# Side-chain replacements in a minibinder against an Lrp/AsnC regulator

The target was the leucine-responsive regulatory protein from Aeromonadales, an Lrp/AsnC family transcriptional regulator.

Target sequence: MIDLDTSDLQLLCALRDDCRLSLRDLGEKCSLSAPAVSARIRRLEQAGVIRGYTVTLSDSAFALEVEALIYTKVRFNSIPDYLEYMRSSLAVSSCLKIADEYSYMAIASFKSISQLNNFAMYLEQNFGQSRISIILKKEFINRVPLNFENNCN

Starting minibinder sequence: GSSRMGRVIRYKDKEGNIVSLVPNDDPNLYSLRMKEEDARELLKKAGVKSELKYVYKSKGYPYPVFRLTLSDEEYERLFRALEELKKEAEQ

Here is the predicted structure of the unmutated complex.
Amino acid sequence: MIDLDTSDLQLLCALRDDCRLSLRDLGEKCSLSAPAVSARIRRLEQAGVIRGYTVTLSDSAFALEVEALIYTKVRFNSIPDYLEYMRSSLAVSSCLKIADEYSYMAIASFKSISQLNNFAMYLEQNFGQSRISIILKKEFINRVPLNFENNCN
Amino acid sequence: GSSRMGRVIRYKDKEGNIVSLVPNDDPNLYSLRMKEEDARELLKKAGVKSELKYVYKSKGYPYPVFRLTLSDEEYERLFRALEELKKEAEQ
């Protein structure tokens, strides 16, 4: 694990807010030259501090009308098959092993309640008891928890 | 509504890579994770006419995933053919 200085933390905060900023814009926010920003970003990527970049997409653009947390008490001998099912599903955006009697939690989006129900029934028939919590509103998601509030703008 | 949905079949081939056939939410829709040339041979051997439609390739998994639409009979033939490959790989 590398040591992060104040400039690294400022840079990470700026990237958390908008990773499409140019090297020049990032430099202005962090009081660094564009080459210095570039070098720091490469170092943070190589050290595994920055694990990647991605996009967030609108559910409604894909007619996804219901999103749910789906907890499954996956039987111990079914875990590899459950995980392959989850990886192959186009509905599942996240699959987490958790410390609970319901050992796995998935986040999935569907075009209808009917699709959600069919998905949950399949899980119960093949992998274990399932419990559903429908997501009513996402207040925020994917926000990196940076514990240096005086260093973030 | 899922009384006749297929089961997951999953195994490591002799190269140590994951091969799988997985049902999807939609009726008669399946995902096949397999090297493309082997997938085409498998479909031919099983007498499956469905088109292999590339969908994605997962990070950390060398083989792509293809989508298939299979009748119940086609699924059974494909499943049995894949089970034979699984048995061979596990020897």

All structures and changes in binding were predicted, and none was measured.

## 1. R7→V/R10→K

Binder loop residue R7 only grazed target Y122 and N126, while R10, on the binder's first strand, rested against target P80 and E84. The variant's predicted affinity was far lower than that of the start, which remained the working design. No reliable bound structure emerged, and the effects of the two replacements could not be separated.

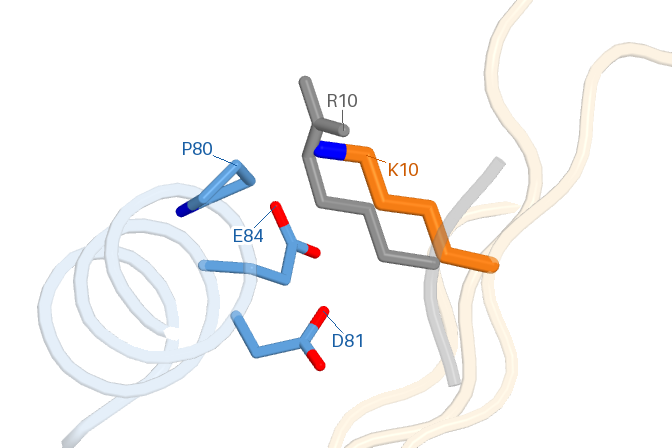
R10→K beside target P80, D81 and E84, with the old side chain gray, the new one orange and target residues blue. Only one of the repeated predictions is pictured each time, with dashes for its possible hydrogen bonds; the text follows the consensus of the predictions, so the two can differ.

## 2. S20→N

S20, on the binder's second strand, lay against target E84 and hydrogen-bonded to it. With asparagine swapped in, the design ended up a much weaker predicted binder. Its position on the target was uncertain. Asparagine can also donate hydrogen bonds, so serine's small size probably mattered.

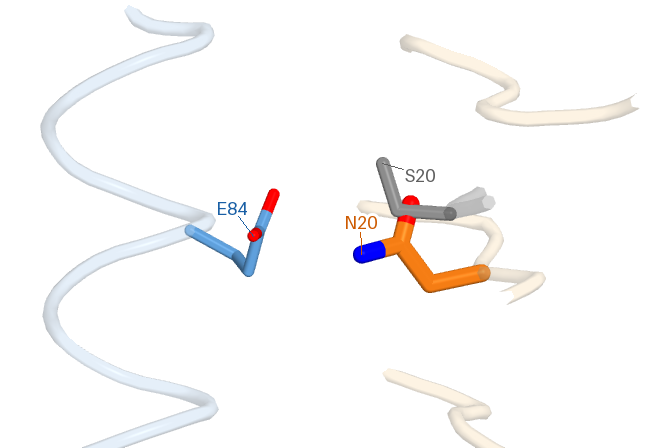
S20→N beside target E84.

## 3. R10→K/N24→H

Binder R10 contacted target P80 and E84, and binder loop residue N24 brushed target S88 and S89. The computed binding call for this pair was a large loss. The complex could not be modelled with confidence. Suspicion fell on R10→K, shared with variant 1, although neither variant isolated it.

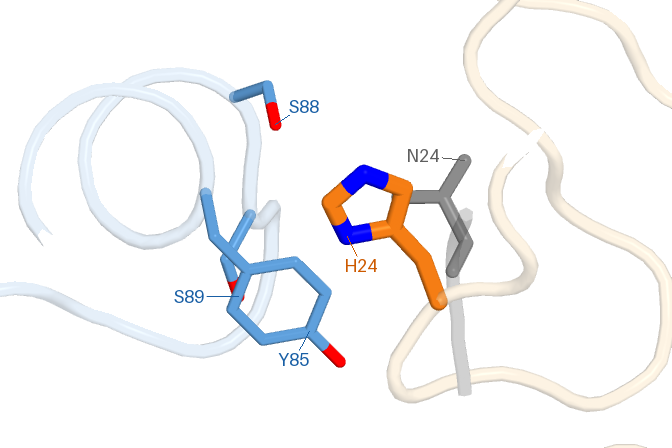
N24→H near target Y85, S88 and S89.

## 4. V8→M

V8, in a binder loop, sat against target D81 and Y85. As far as predicted binding went, V8→M was beneficial, and it entered the working design. Methionine touched target D81, E84 and F127, suggesting that its longer, flexible side chain reached an aromatic surface that valine could not. Elsewhere, binder D25 met target Q115, binder V22 left target E84, and binder K59 approached the similarly charged target R51.

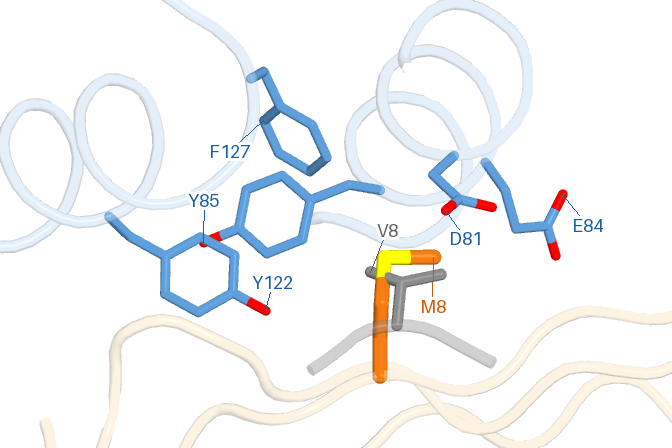
V8→M among target D81, E84, Y85, Y122 and F127.

## 5. V22→M/R33→K

Binder V22, on the second strand, contacted target Y85 and S88, while binder R33, on the third, formed a salt bridge with target E84. Predicted affinity was far lower than for the working design. K33 kept the bridge but lost arginine's packing against E84, which now touched binder M22 and no longer M8. Crowding by methionine or loss of arginine's broad, flat end may have disturbed the fit.

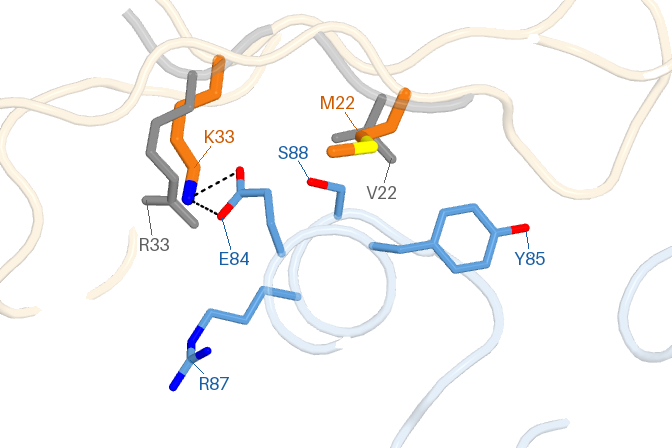
V22→M/R33→K with target E84, Y85, R87 and S88.

## 6. R10→V

In the working design, binder R10 touched target P80 and E84 and formed a salt bridge with target D81. Swapping in valine gave a weaker predicted binder. V10 retained only the E84 contact, presumably lacking the length to reach P80 as well as the charge to pair with D81.

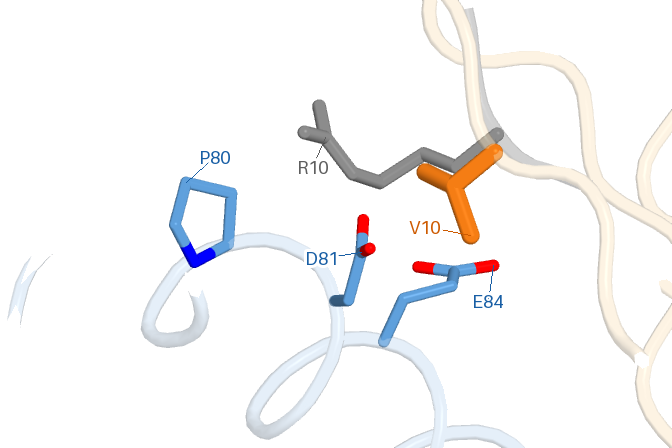
R10→V beside target P80, D81 and E84.

## 7. S20→H

Histidine replaced binder S20, a hydrogen-bond partner of target E84. The predicted effect on binding was a large loss. There was no trustworthy structure to inspect, but, as with asparagine, the result suggested little room for a larger side chain.

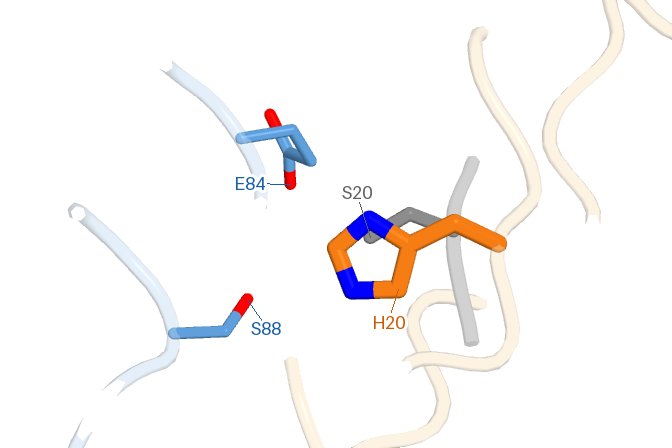
S20→H near target E84 and S88.

## 8. P23→W

P23, on the binder's second strand, lay against target Y122. For modelled binding, P23→W was strongly detrimental. Tryptophan still touched Y122, and the contacts did not explain the drop. Proline's compact shape or its restraint on the backbone may have mattered.

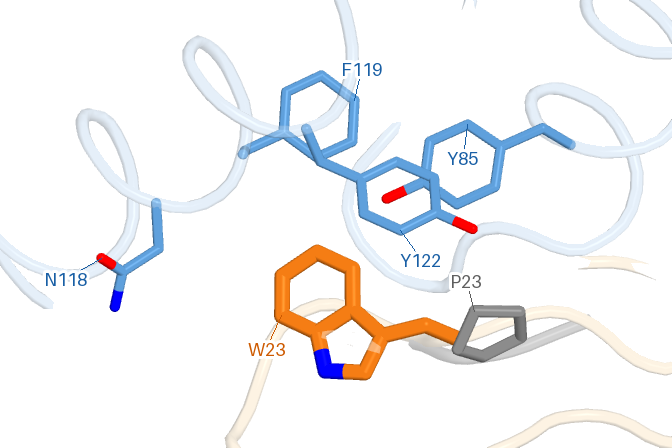
P23→W among target Y85, N118, F119 and Y122.

## 9. R10→K/V22→M

Binder R10 engaged target P80, D81 and E84, and binder V22 met target Y85 and S88. The variant's computed affinity fell far below that of the working design. No dependable binding arrangement was found. Both replacements had appeared in earlier poor variants, but neither had been tested alone.

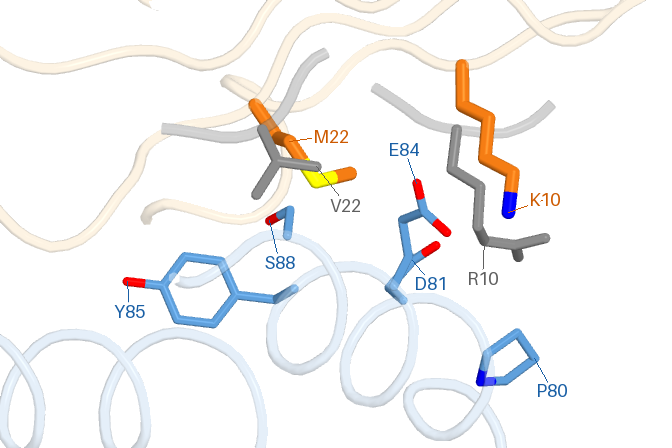
R10→K/V22→M with target P80, D81, E84, Y85 and S88.

## 10. R67→N

R67, on the binder's fifth strand, only skimmed target L90 in the working design. With asparagine swapped in, the variant was predicted to bind much as before, and R67 was kept. N67 also skimmed L90, suggesting that arginine's charge contributed little here. Binder D25 lost its packing against target Q115 and F119, and binder S31 its hydrogen bond to the target S88 backbone, at no evident cost.

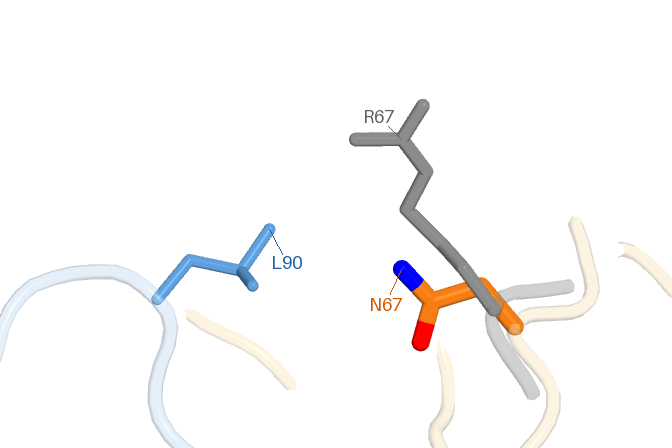
R67→N beside target L90.

## 11. S20→Y/P23→N

Both replacements lay on the binder's second strand, where S20 hydrogen-bonded to target E84 and P23 leaned on target Y122. The computed binding call was a large loss. The binder could not be placed reliably. Either replacement might have been responsible, since both positions had already proved sensitive.

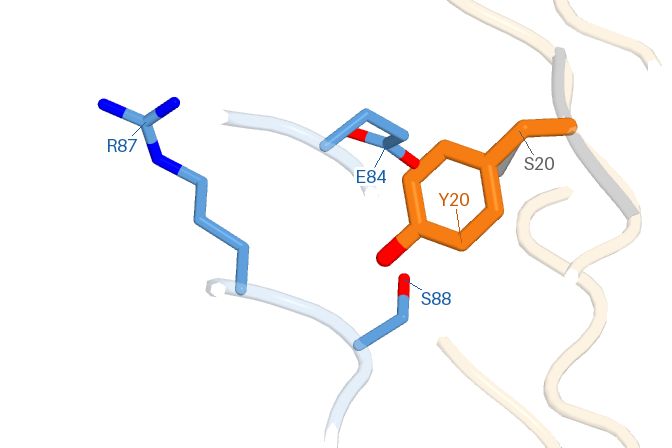
S20→Y near target E84, R87 and S88, with the variant overlaid on the earlier design's pose.

## 12. R10→Y/D25→Y

Binder R10 supplied the salt bridge to target D81, while binder loop residue D25 rested against target Q115 and F119. As far as predicted binding went, the pair was neutral, and it was not carried forward.

Y10 touched target P80, D81 and E84 without the bridge. Y25 spread over target L90, A91, F110 and Q115 and made a backbone hydrogen bond with target N118. Better packing at position 25 may have offset the lost charge pair, although neither tyrosine was tested alone.

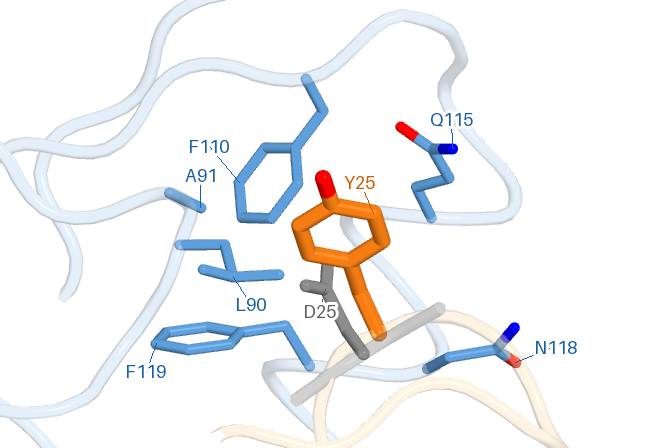
D25→Y among target L90, A91, F110, Q115, N118 and F119.

## 13. L29→Y

L29, on the binder's third strand, made only glancing contact with target L90. Predicted affinity was similar to that of the working design, which kept its leucine. Tyrosine found no consistent target partner, and the marginal contact it replaced was apparently worth little at this stage.

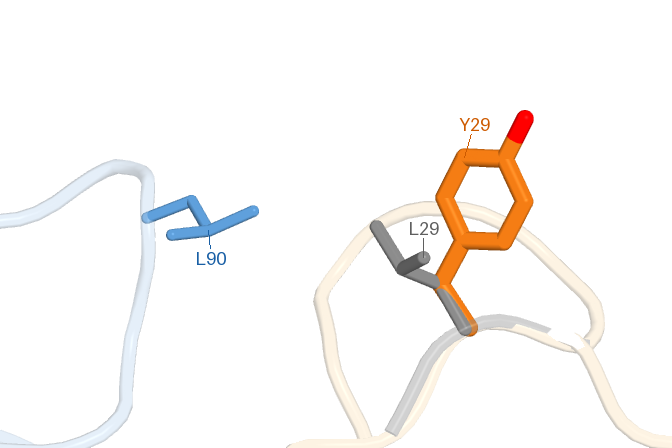
L29→Y near target L90.

## 14. D26→E/S58→E

Both positions lay in binder loops: D26 hydrogen-bonded to target Q115, while S58 had no lasting target contact. Swapping in the glutamates gave a stronger predicted binder, which became the working design. E26 preserved the hydrogen bond, and E58 settled against target R87 in a salt bridge. Binder K59 also no longer sat close to target R51. Better charge complementarity was a plausible cause, but neither replacement could be credited separately.

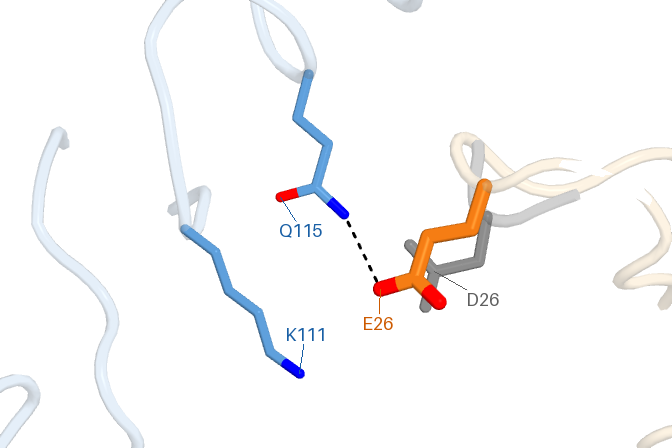
D26→E beside target K111 and Q115.

## 15. M8→V/V22→L

Binder M8 now touched target D81, E84, Y85 and F127, and binder V22 touched target Y85 and S88. The predicted result for binding was a large loss, and no convincing complex emerged. Restoring valine at position 8 probably gave up the earlier benefit, while the bulkier leucine may have added crowding.

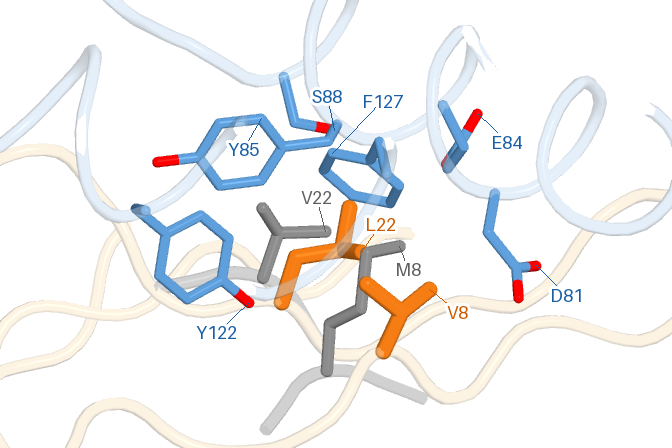
M8→V/V22→L with target D81, E84, Y85, S88, Y122 and F127.

## 16. R7→K

Binder R7 lay at the fringe of target Y122. For computed binding, R7→K was neutral, and arginine stayed. Lysine preserved both the positive charge and the faint Y122 contact, which probably explained why so little changed.

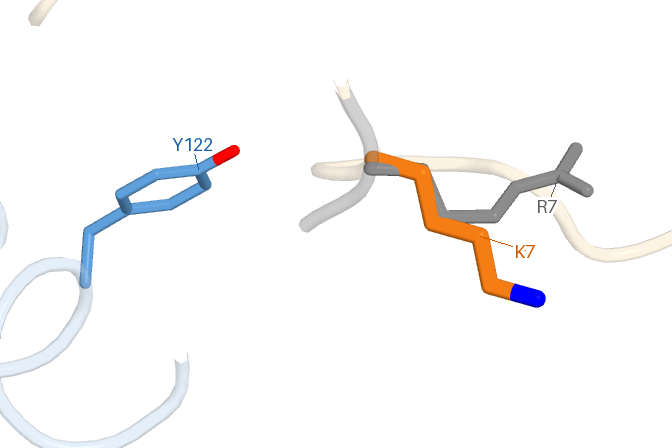
R7→K near target Y122.

## 17. D25→F

Binder D25 now lay against target F110, Q115 and F119 and hydrogen-bonded to Q115. The variant had higher predicted affinity and became the working design.

F25 gave up that hydrogen bond but kept those neighbours, added target L90 and A91, and made a backbone hydrogen bond with target N118. Binder I18 also met target E84, and binder P23 gained packing and a backbone hydrogen bond with target Y85. An aromatic ring likely suited this largely nonpolar patch better than a carboxylate, which is costly to bury. Tyrosine had occupied much the same site in variant 12.

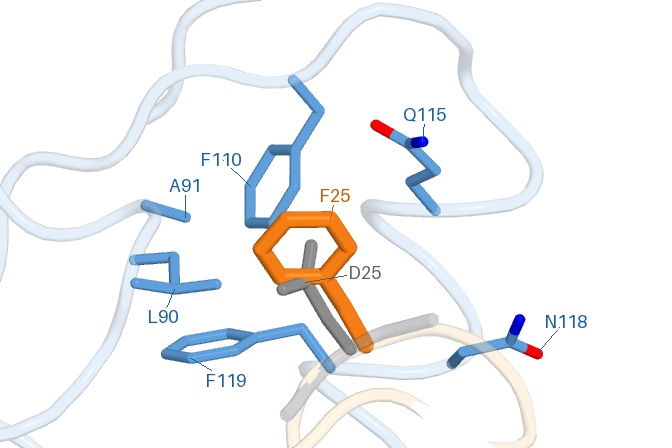
D25→F among target L90, A91, F110, Q115, N118 and F119.

## 18. L29→V

In the updated working design, binder L29 rested against target L90. With valine swapped in, the design ended up a weaker predicted binder, so leucine stayed. V29 had no persistent target contact, and binder M8 and P23 lost their hold on target Y85. Valine was probably too short to reach L90. Unlike variant 13, this replacement removed an established contact, which may explain the different outcomes.

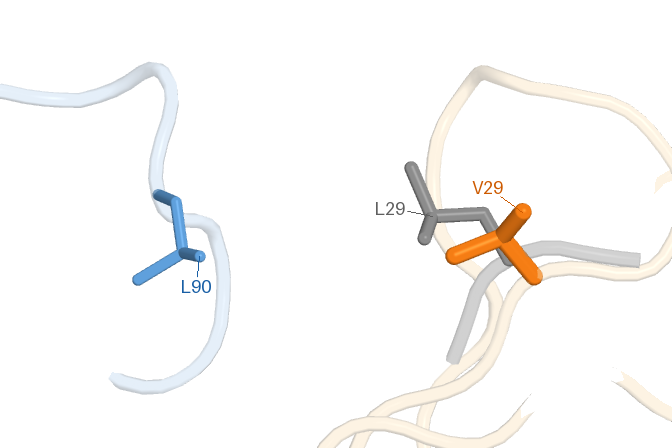
L29→V near target L90.

## What the predictions favored

The best design was variant 17, carrying V8→M/D25→F/D26→E/S58→E. It was predicted to bind far better than the start, with a confidently modelled interface.

Final sequence: GSSRMGRMIRYKDKEGNIVSLVPNFEPNLYSLRMKEEDARELLKKAGVKSELKYVYKEKGYPYPVFRLTLSDEEYERLFRALEELKKEAEQ

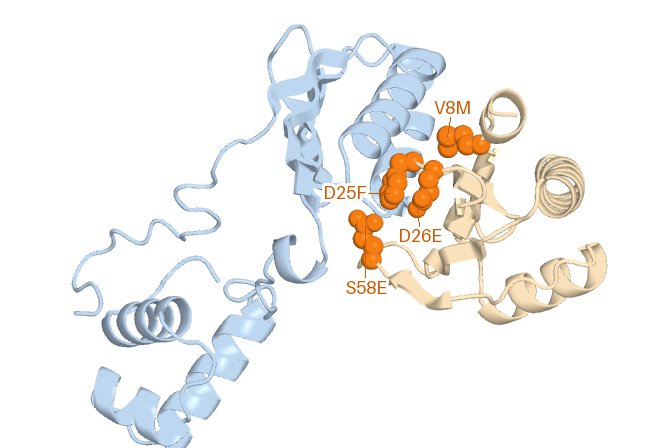
The final complex, with the target pale blue, the binder pale orange and side chains that differ from the start as orange spheres.

The predictions favored hydrophobic side chains with enough reach: methionine at binder position 8 against target Y85 and F127, phenylalanine at 25 against target L90, A91, F110 and F119, and leucine at 29 beside target L90.

They also favored complementary polar groups. Binder R10 paired with target D81, while binder R33 and the small S20 held target E84. Target R87 was met by binder Y56, Y61 and E58, the last tested only together with E26. Binder positions 7 and 67 tolerated K and N, respectively.

On the binder, the predictions argued against enlarging S20, putting tryptophan in place of P23, or shortening R10 or L29 to valine. Lysine at 10 or 33 and larger residues at 22 also looked best avoided, although that evidence came only from paired replacements.